A binder for this HPt domain-containing protein faced a mixed chemical problem. The site was largely helical, with leucine, isoleucine and methionine side chains lying among charged and amide groups. Covering such a surface means shielding the oily parts from water without stranding their polar neighbours.

Target sequence: MDHILDKQALMDMIDHNADLLKELIRLYLANLPKLMAQIKEGVLKKDGSMIEQPAHALKGMSYNISAQKIASAALTLEKTGRSNDLTQIQENYAVLEKEAQDLENVLNALLQSAG

The starting design was an 83-residue minibinder: SLRAEIRALLAELKRSEKPGIREMARELEAALDAGDLDRLDEVKERAVGGDAYGLSEAPESDQRRSFRAFDLMYRYARRVRAQ

A model of the two together, with the target as the first chain:
């Protein structure tokens, strides 16, 4: 759990405000599938410019909730898109997709926890 | 008052070294002054959900003030809508 989402760091940042935590998780989960779809489209079209911006956004919003692993995977996609060197794109996307699924599972579990 | 506390946080954010944070703060202030609660929510969503103002790369003090402001804005909007 801590490797996917640093809950301690997130709770410290928001002064342990449980209502704000739930709001941030809901906002993240609402935006995640849109950004993943935009990145996937850029991967399928082999267009680095289509990858860079949504990867940057995913990285930033993931840092905002202290989700370091997906943020690192998104950073790799951002750099790959910026350089338009897509030789490793399938491997890089597969890592991002796994981290997104893992984080989504953790975030949904947190929403189901008793408040 | 919640409105006064929000304004104090926005005043500090308008002094940020980061232009994106200053822009976010000005947009939030304009929405607050206009009583535009939906606009407050839209700016918050862009700041967090897409990192449109560079919040993730801002100093920790900017991040903490921003999240505090978002919480107070949520509470403020709920009180206004209940009236």
């Amino acid at each position: 759990m801590d490797h996917i989402l640093d809950k301690q760091a997130l709770m410290d940042m928001i002064d342990h405000n449980a209502d704000l935590l739930k709001e941030l998780i809901r906002l993240y989960l609402a935006n995640l599938p849109k950004l993943m779809a935009q990145i996937k489209e850029g991967v399928l079209k082999k267009d680095g410019s289509m990858i860079e911006q949504p990867a940057h956004a995913l990285k930033g919003m993931s840092y905002n909730i202290s989700a370091q692993k997906i943020a690192s995977a998104a950073l790799t996609l951002e750099k790959t898109g910026r350089s338009n060197d897509l030789t490793q794109i399938q491997e890089n996307y597969a890592v991002l997709e796994k981290e997104a699924q893992d984080l989504e599972n953790v975030l949904n579990a947190l929403l189901q926890s008793a408040g | 008052s919640l409105r006064a506390e929000i304004r104090a946080l926005l005043a500090e954010l308008k002094r940020s070294e980061k232009p994106g944070i200053r822009e976010m703060a000005r947009e939030l202030e304009a929405a607050l002054d206009a009583g535009d609660l939906d606009r407050l929510d839209e700016v918050k969503e862009r700041a967090v959900g897409g990192d449109a103002y560079g919040l993730s790369e801002a100093p920790e003090s900017d991040q903490r003030r921003s999240f505090r402001a978002f919480d107070l804005m949520y509470r403020y909007a709920r009180r206004v809508r209940a009236q």

Every effect on binding described here came from computation rather than experiment, as did every structure. In each round, one replacement was made in the template, meaning the best design up to that point.

## Round 1: K44F

Scoring of K44F placed it above the starting design in predicted binding. Lys44, on binder helix 3, had formed a salt bridge with target Glu23. The phenylalanine lay instead against target Leu20 and Leu24, and the backbone of binder Gly49 gained a hydrogen bond to target Asn31. Burying a ring among leucines probably repaid the lost charge pair. This design became the template.

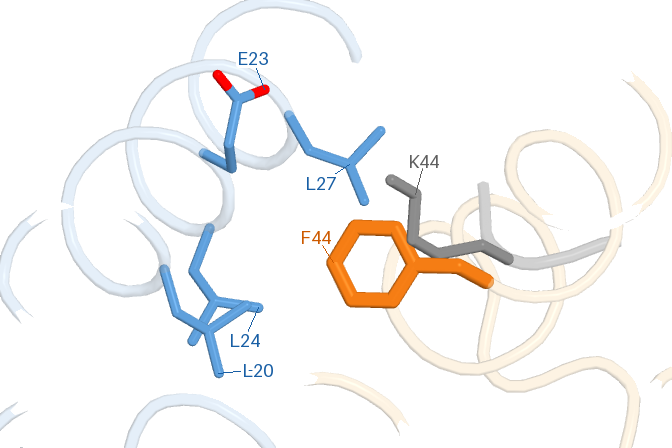
K44F beside target Leu20, Glu23, Leu24 and Leu27, with the old side chain gray, the new one orange and target residues blue. Each close-up shows one of several predicted models, with close polar atoms joined by dashes; the text follows the consensus of the predictions, so the two can differ.

## Round 2: E57Y

Following E57Y, the complex was predicted to be far less stable. Glu57, in a binder loop, had formed a salt bridge with target Lys59, which a neutral, bulky tyrosine could not reproduce. The variant could not be placed reliably on the target, and Glu57 stayed.

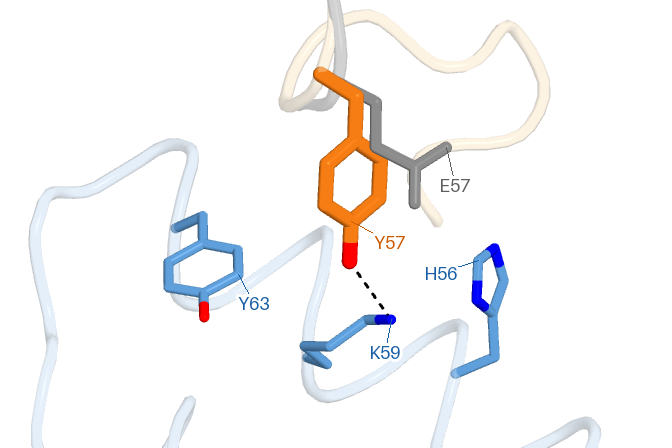
E57Y with target His56, Lys59 and Tyr63.

## Round 3: F44H

When F44H was applied, contact with the target was expected to weaken sharply. No dependable binding arrangement emerged. Histidine is aromatic but smaller and more polar than phenylalanine, so it presumably made a poor partner for target Leu20 and Leu24. The template kept Phe44.

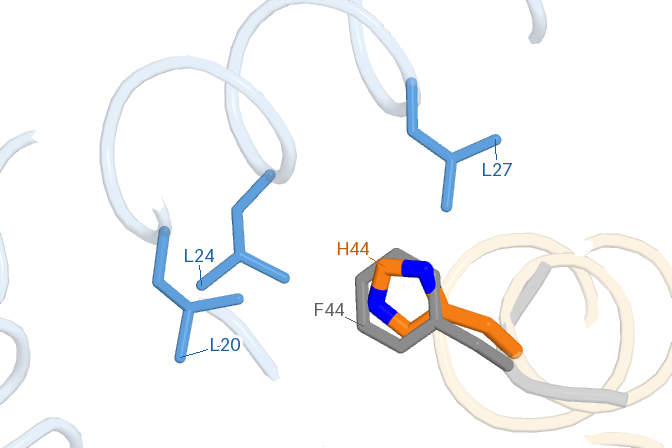
F44H overlaid on the template's pose, near target Leu20, Leu24 and Leu27.

## Round 4: R78F

As for R78F, the binder ended up with much worse predicted binding. Arg78, on helix 4, had paired with target Asp19, and the variant's position on the target was uncertain. Round 1 had also exchanged a positive charge for phenylalanine, but here the ring may have found only an acidic partner. Arg78 was retained.

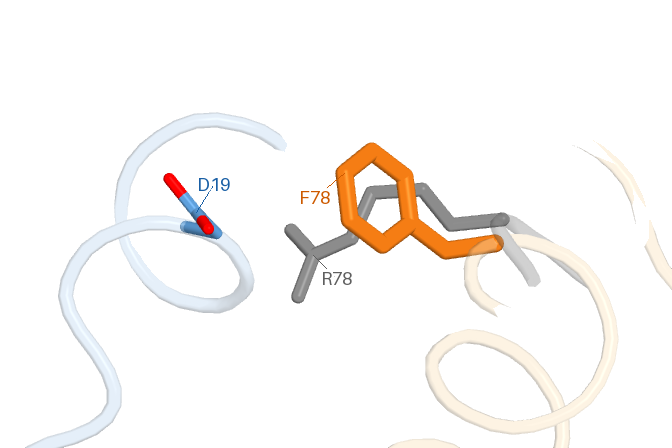
R78F overlaid on the template's pose, near target Asp19.

## Round 5: S56R

For modelled binding, S56R was very harmful. Ser56, in the binder loop, had nestled against target Gly60 and Tyr63. Glycine lets a partner approach a helix closely, so arginine may simply have lacked room, although no trustworthy structure was available to confirm this. Serine stayed.

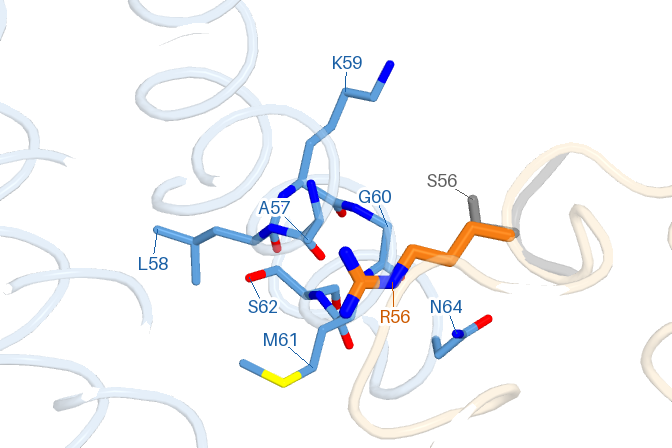
S56R overlaid on the template's pose, near target Lys59, Gly60, Met61 and Asn64.

## Round 6: E57S

Scoring put E57S below the template in predicted binding. Serine lost the salt bridge to target Lys59 and found no lasting contact of its own. Both replacements at this loop position had removed the negative charge, suggesting that it mattered in this template, while tyrosine's bulk may have added to the cost. Glu57 was kept.

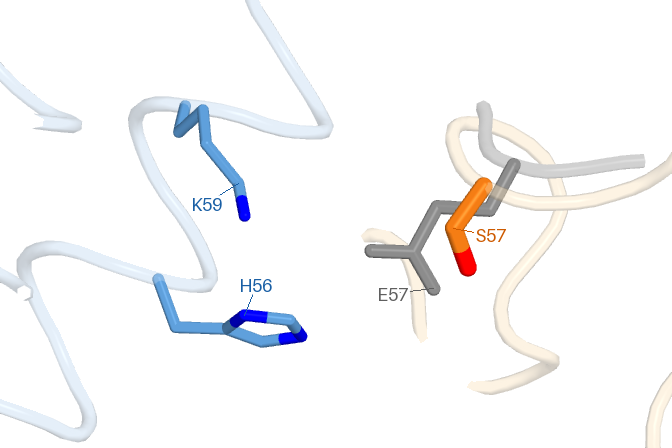
E57S with target His56 and Lys59.

## Round 7: V48A

Following V48A, the modelled complex was less stable. Val48, on helix 3, had rested against target Leu24 and Leu27. Alanine gave up that packing, while the backbone at binder positions 47 and 48 hydrogen-bonded to target Asn64, and binder Phe44 reached target Leu27. Binder Gly49, Asp51 and Tyr74 lost their respective contacts with target Asn31, Asn64 and Glu23. The smaller side chain apparently let the interface shift into a poorer fit, and it was not adopted.

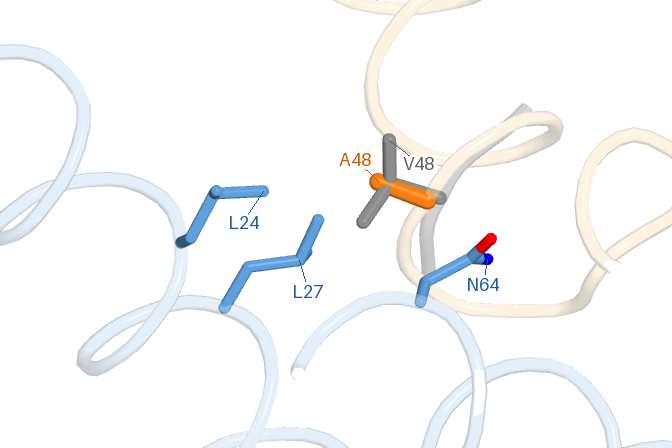
V48A with target Leu24, Leu27 and Asn64.

## Round 8: F67V

With F67V applied, the hold on the target was expected to weaken greatly. From helix 4, Phe67 had spanned target Met13, Ile14, Leu24 and Asn64. Valine is also hydrophobic, but was probably too short to bridge that patch. The variant had no convincing placement, and Phe67 remained.

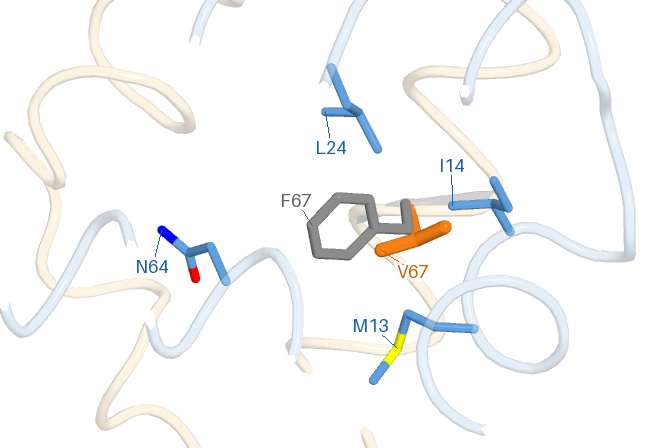
F67V overlaid on the template's pose, near target Met13, Ile14, Leu24 and Asn64.

## Round 9: G49Q

As for G49Q, predicted binding ended up far worse. Gly49, on helix 3, had come close enough to target Asn31 for a backbone hydrogen bond. Adding a side chain may have obstructed that approach, though the variant's geometry was too uncertain to tell. Glycine was kept.

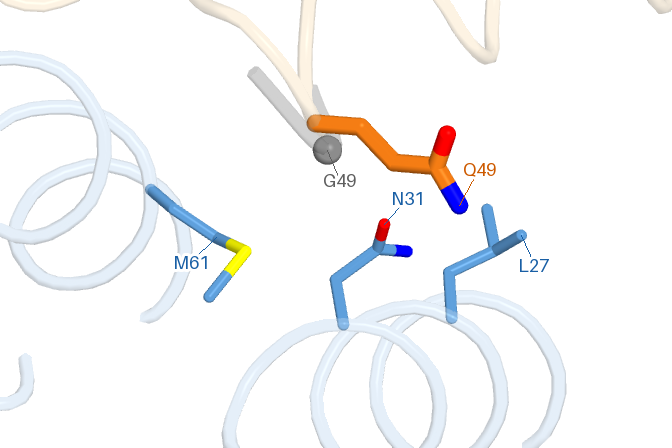
G49Q with target Leu27, Asn31 and Met61.

## Round 10: R64G

For computed binding, R64G was severely harmful. Arg64, on helix 4, had only grazed target Asp12 and Met13, so its contacts did not explain why the variant lacked a reliable fit. Glycine's tendency to loosen helices was one possibility. The template was unchanged.

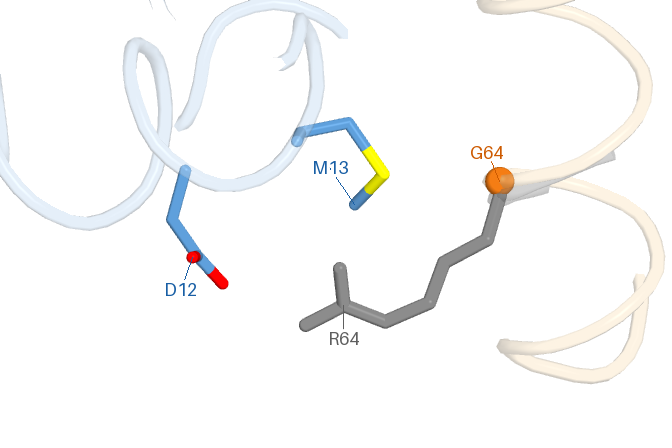
R64G overlaid on the template's pose, near target Asp12 and Met13.

## Round 11: D51E

Scoring left D51E about level with the template in predicted binding. Like aspartate, glutamate at this loop position lay against target Gly60 and hydrogen-bonded to target Asn64, so the extra length seemed tolerable. A new hydrogen bond from the backbone of binder Val48 to the same asparagine brought no clear advantage, and Asp51 stayed.

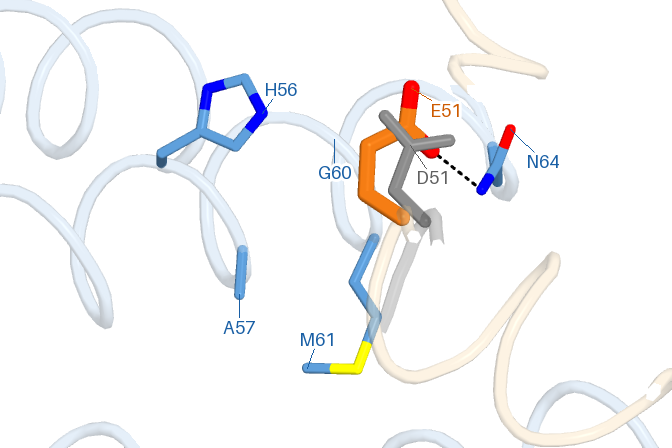
D51E with target His56, Ala57, Gly60, Met61 and Asn64.

## Round 12: R64T

Following R64T, the complex was computed to be much less stable. No credible arrangement replaced the one in which arginine brushed target Asp12 and Met13. Threonine, branched close to the backbone, shares with glycine both a poor fit to helices and a lack of charge, so either could have been responsible. Arg64 remained.

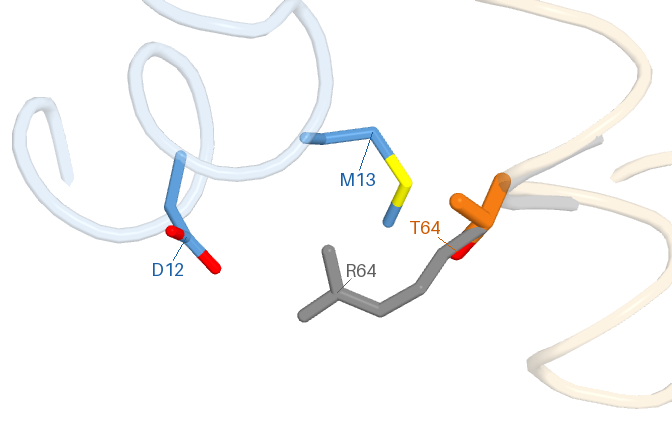
R64T overlaid on the template's pose, near target Asp12 and Met13.

## Round 13: R64Q

When R64Q was applied, association was predicted to weaken greatly. The binder again could not be positioned with confidence. Glutamine suits helices well, so helix disruption could not readily account for all three losses. They had in common the removal of a positive charge near target Asp12, which became the likelier explanation. Arginine was kept.

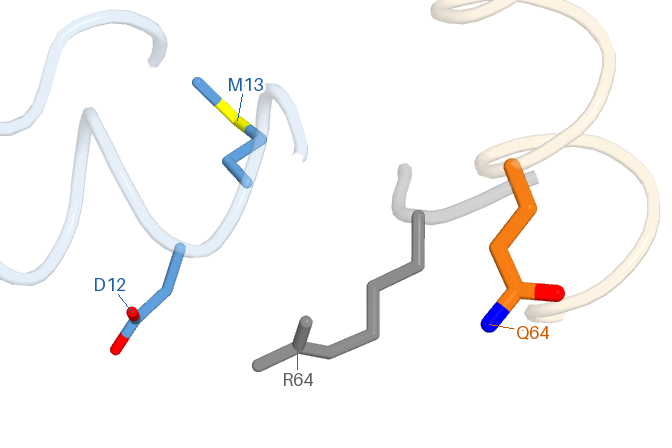
R64Q with target Asp12 and Met13.

## Round 14: Y74H

As for Y74H, the binder ended up binding better in the prediction. Tyr74, on helix 4, had pressed against target Asp19 and Glu23, whereas histidine only skimmed target Leu20 and Glu23. Binder Phe44 and Phe67 gained packing against target Leu27 and Leu20 respectively, and binder Arg64 hydrogen-bonded to the backbone of target Asp12.

In exchange, binder Gly49, Ser56 and Glu57 lost their respective contacts with target Asn31, Tyr63 and Lys59. The smaller ring may have let the binder settle toward the hydrophobic patch. This design became the template.

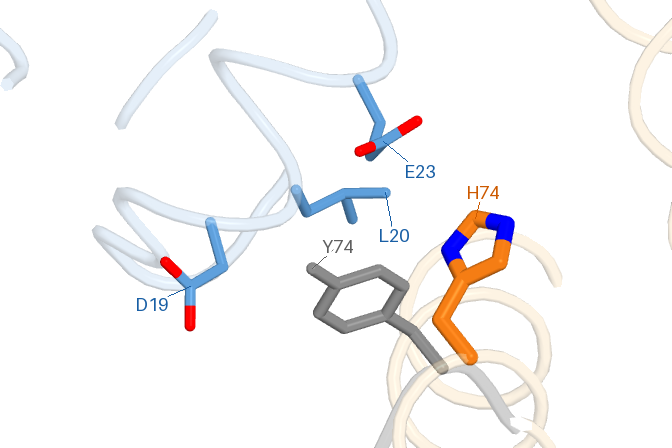
Y74H with target Asp19, Leu20 and Glu23.

## Round 15: R64K

For predicted binding, R64K was of little consequence. In this template, Arg64 made a salt bridge and a hydrogen bond with target Asp12 and leaned on target Met13. Lysine kept only the methionine contact. Set beside the three neutral replacements tried in the earlier template, this suggested that a long, positive side chain mattered more than those particular bonds. Arg64 stayed.

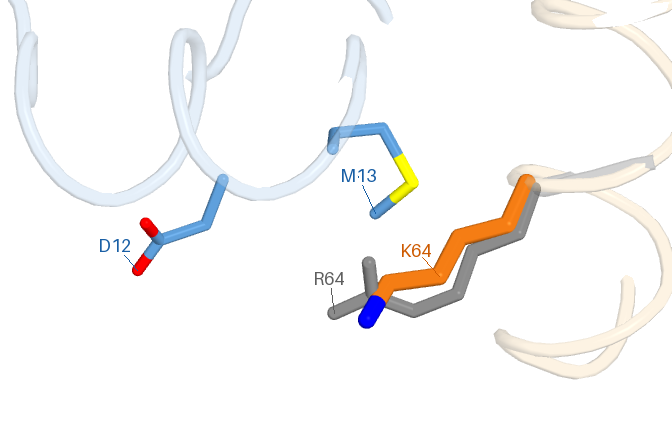
R64K with target Asp12 and Met13.

## Round 16: V48L

Scoring of V48L placed it above the template in modelled binding. Valine had touched target Leu24 and Leu27, while leucine lay against target Leu24 and Asn64. Since alanine had fared worse than valine, longer hydrophobic reach from helix 3 probably filled this space better. Leu48 was carried forward.

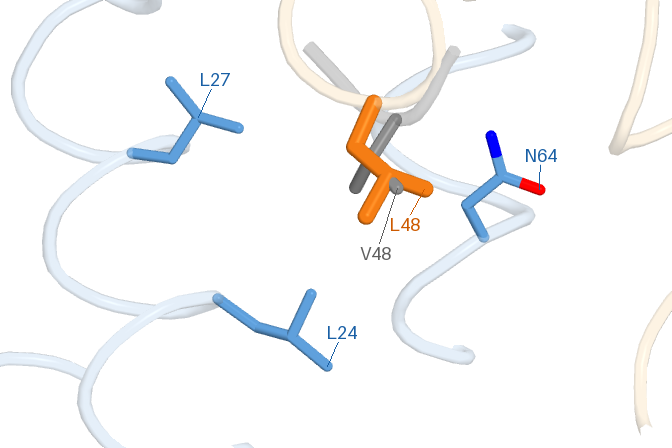
V48L with target Leu24, Leu27 and Asn64.

## Round 17: H74L

Following H74L, the complex was predicted to be more stable. His74 by then had no persistent contact with the target, whereas leucine rested against target Glu23. Target Leu27 also changed binder partners, from Phe44 to Leu48. Leucine favors helices and can lie along the carbon stem of a glutamate, either of which may have helped. Leu74 was kept.

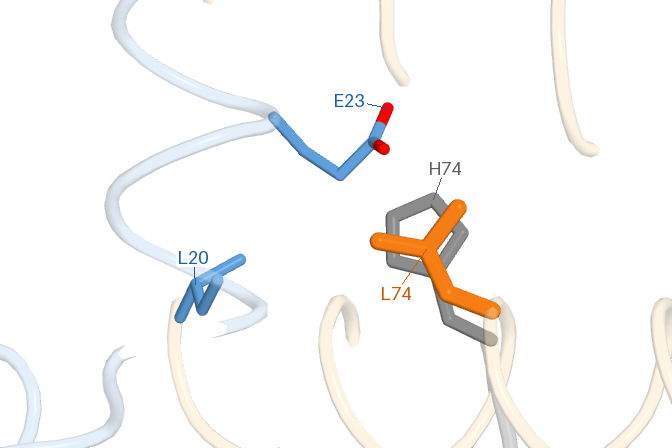
H74L with target Leu20 and Glu23.

## The final design and what the target favored

The best design came from round 17 and carried K44F, V48L and Y74L relative to the start. Its predicted binding was far better than the starting design's, and its interface was modelled with confidence.

Final sequence: SLRAEIRALLAELKRSEKPGIREMARELEAALDAGDLDRLDEVFERALGGDAYGLSEAPESDQRRSFRAFDLMLRYARRVRAQ

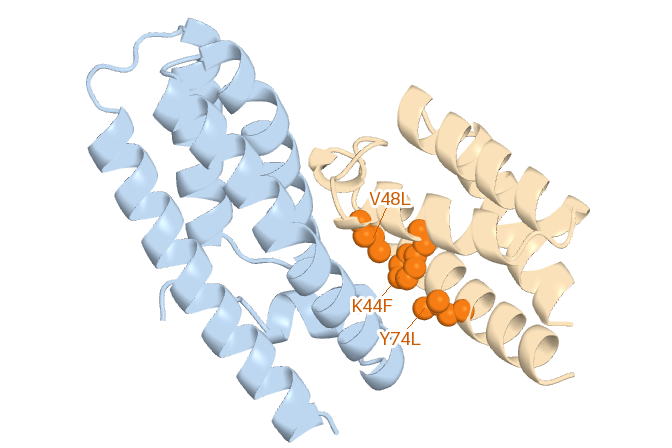
The whole final complex, with the target pale blue, the binder pale orange and side chains that differ from the start as orange spheres.

The predictions favored large hydrophobic side chains over the target's Met13, Ile14, Leu20, Leu24 and Leu27. Binder Phe44, Leu48 and Phe67 supplied that cover, and leucine was the preferred residue of those tried at position 74, beside target Glu23.

Around this core, they favored a long, positive side chain at binder position 64, near target Asp12, and arginine at 78, which paired with target Asp19 earlier and Glu23 in the final design. The binder loop did best with acidic residues at 51 and 57 and a small serine at 56. Asp51 and Ser56 hydrogen-bonded to target Asn64, although Glu57's salt bridge did not persist.

The changes that the predictions argued against were shrinking binder positions 48 or 67, making 44 more polar, adding bulk at 49 or 56, and removing the charge at 57, 64 or 78.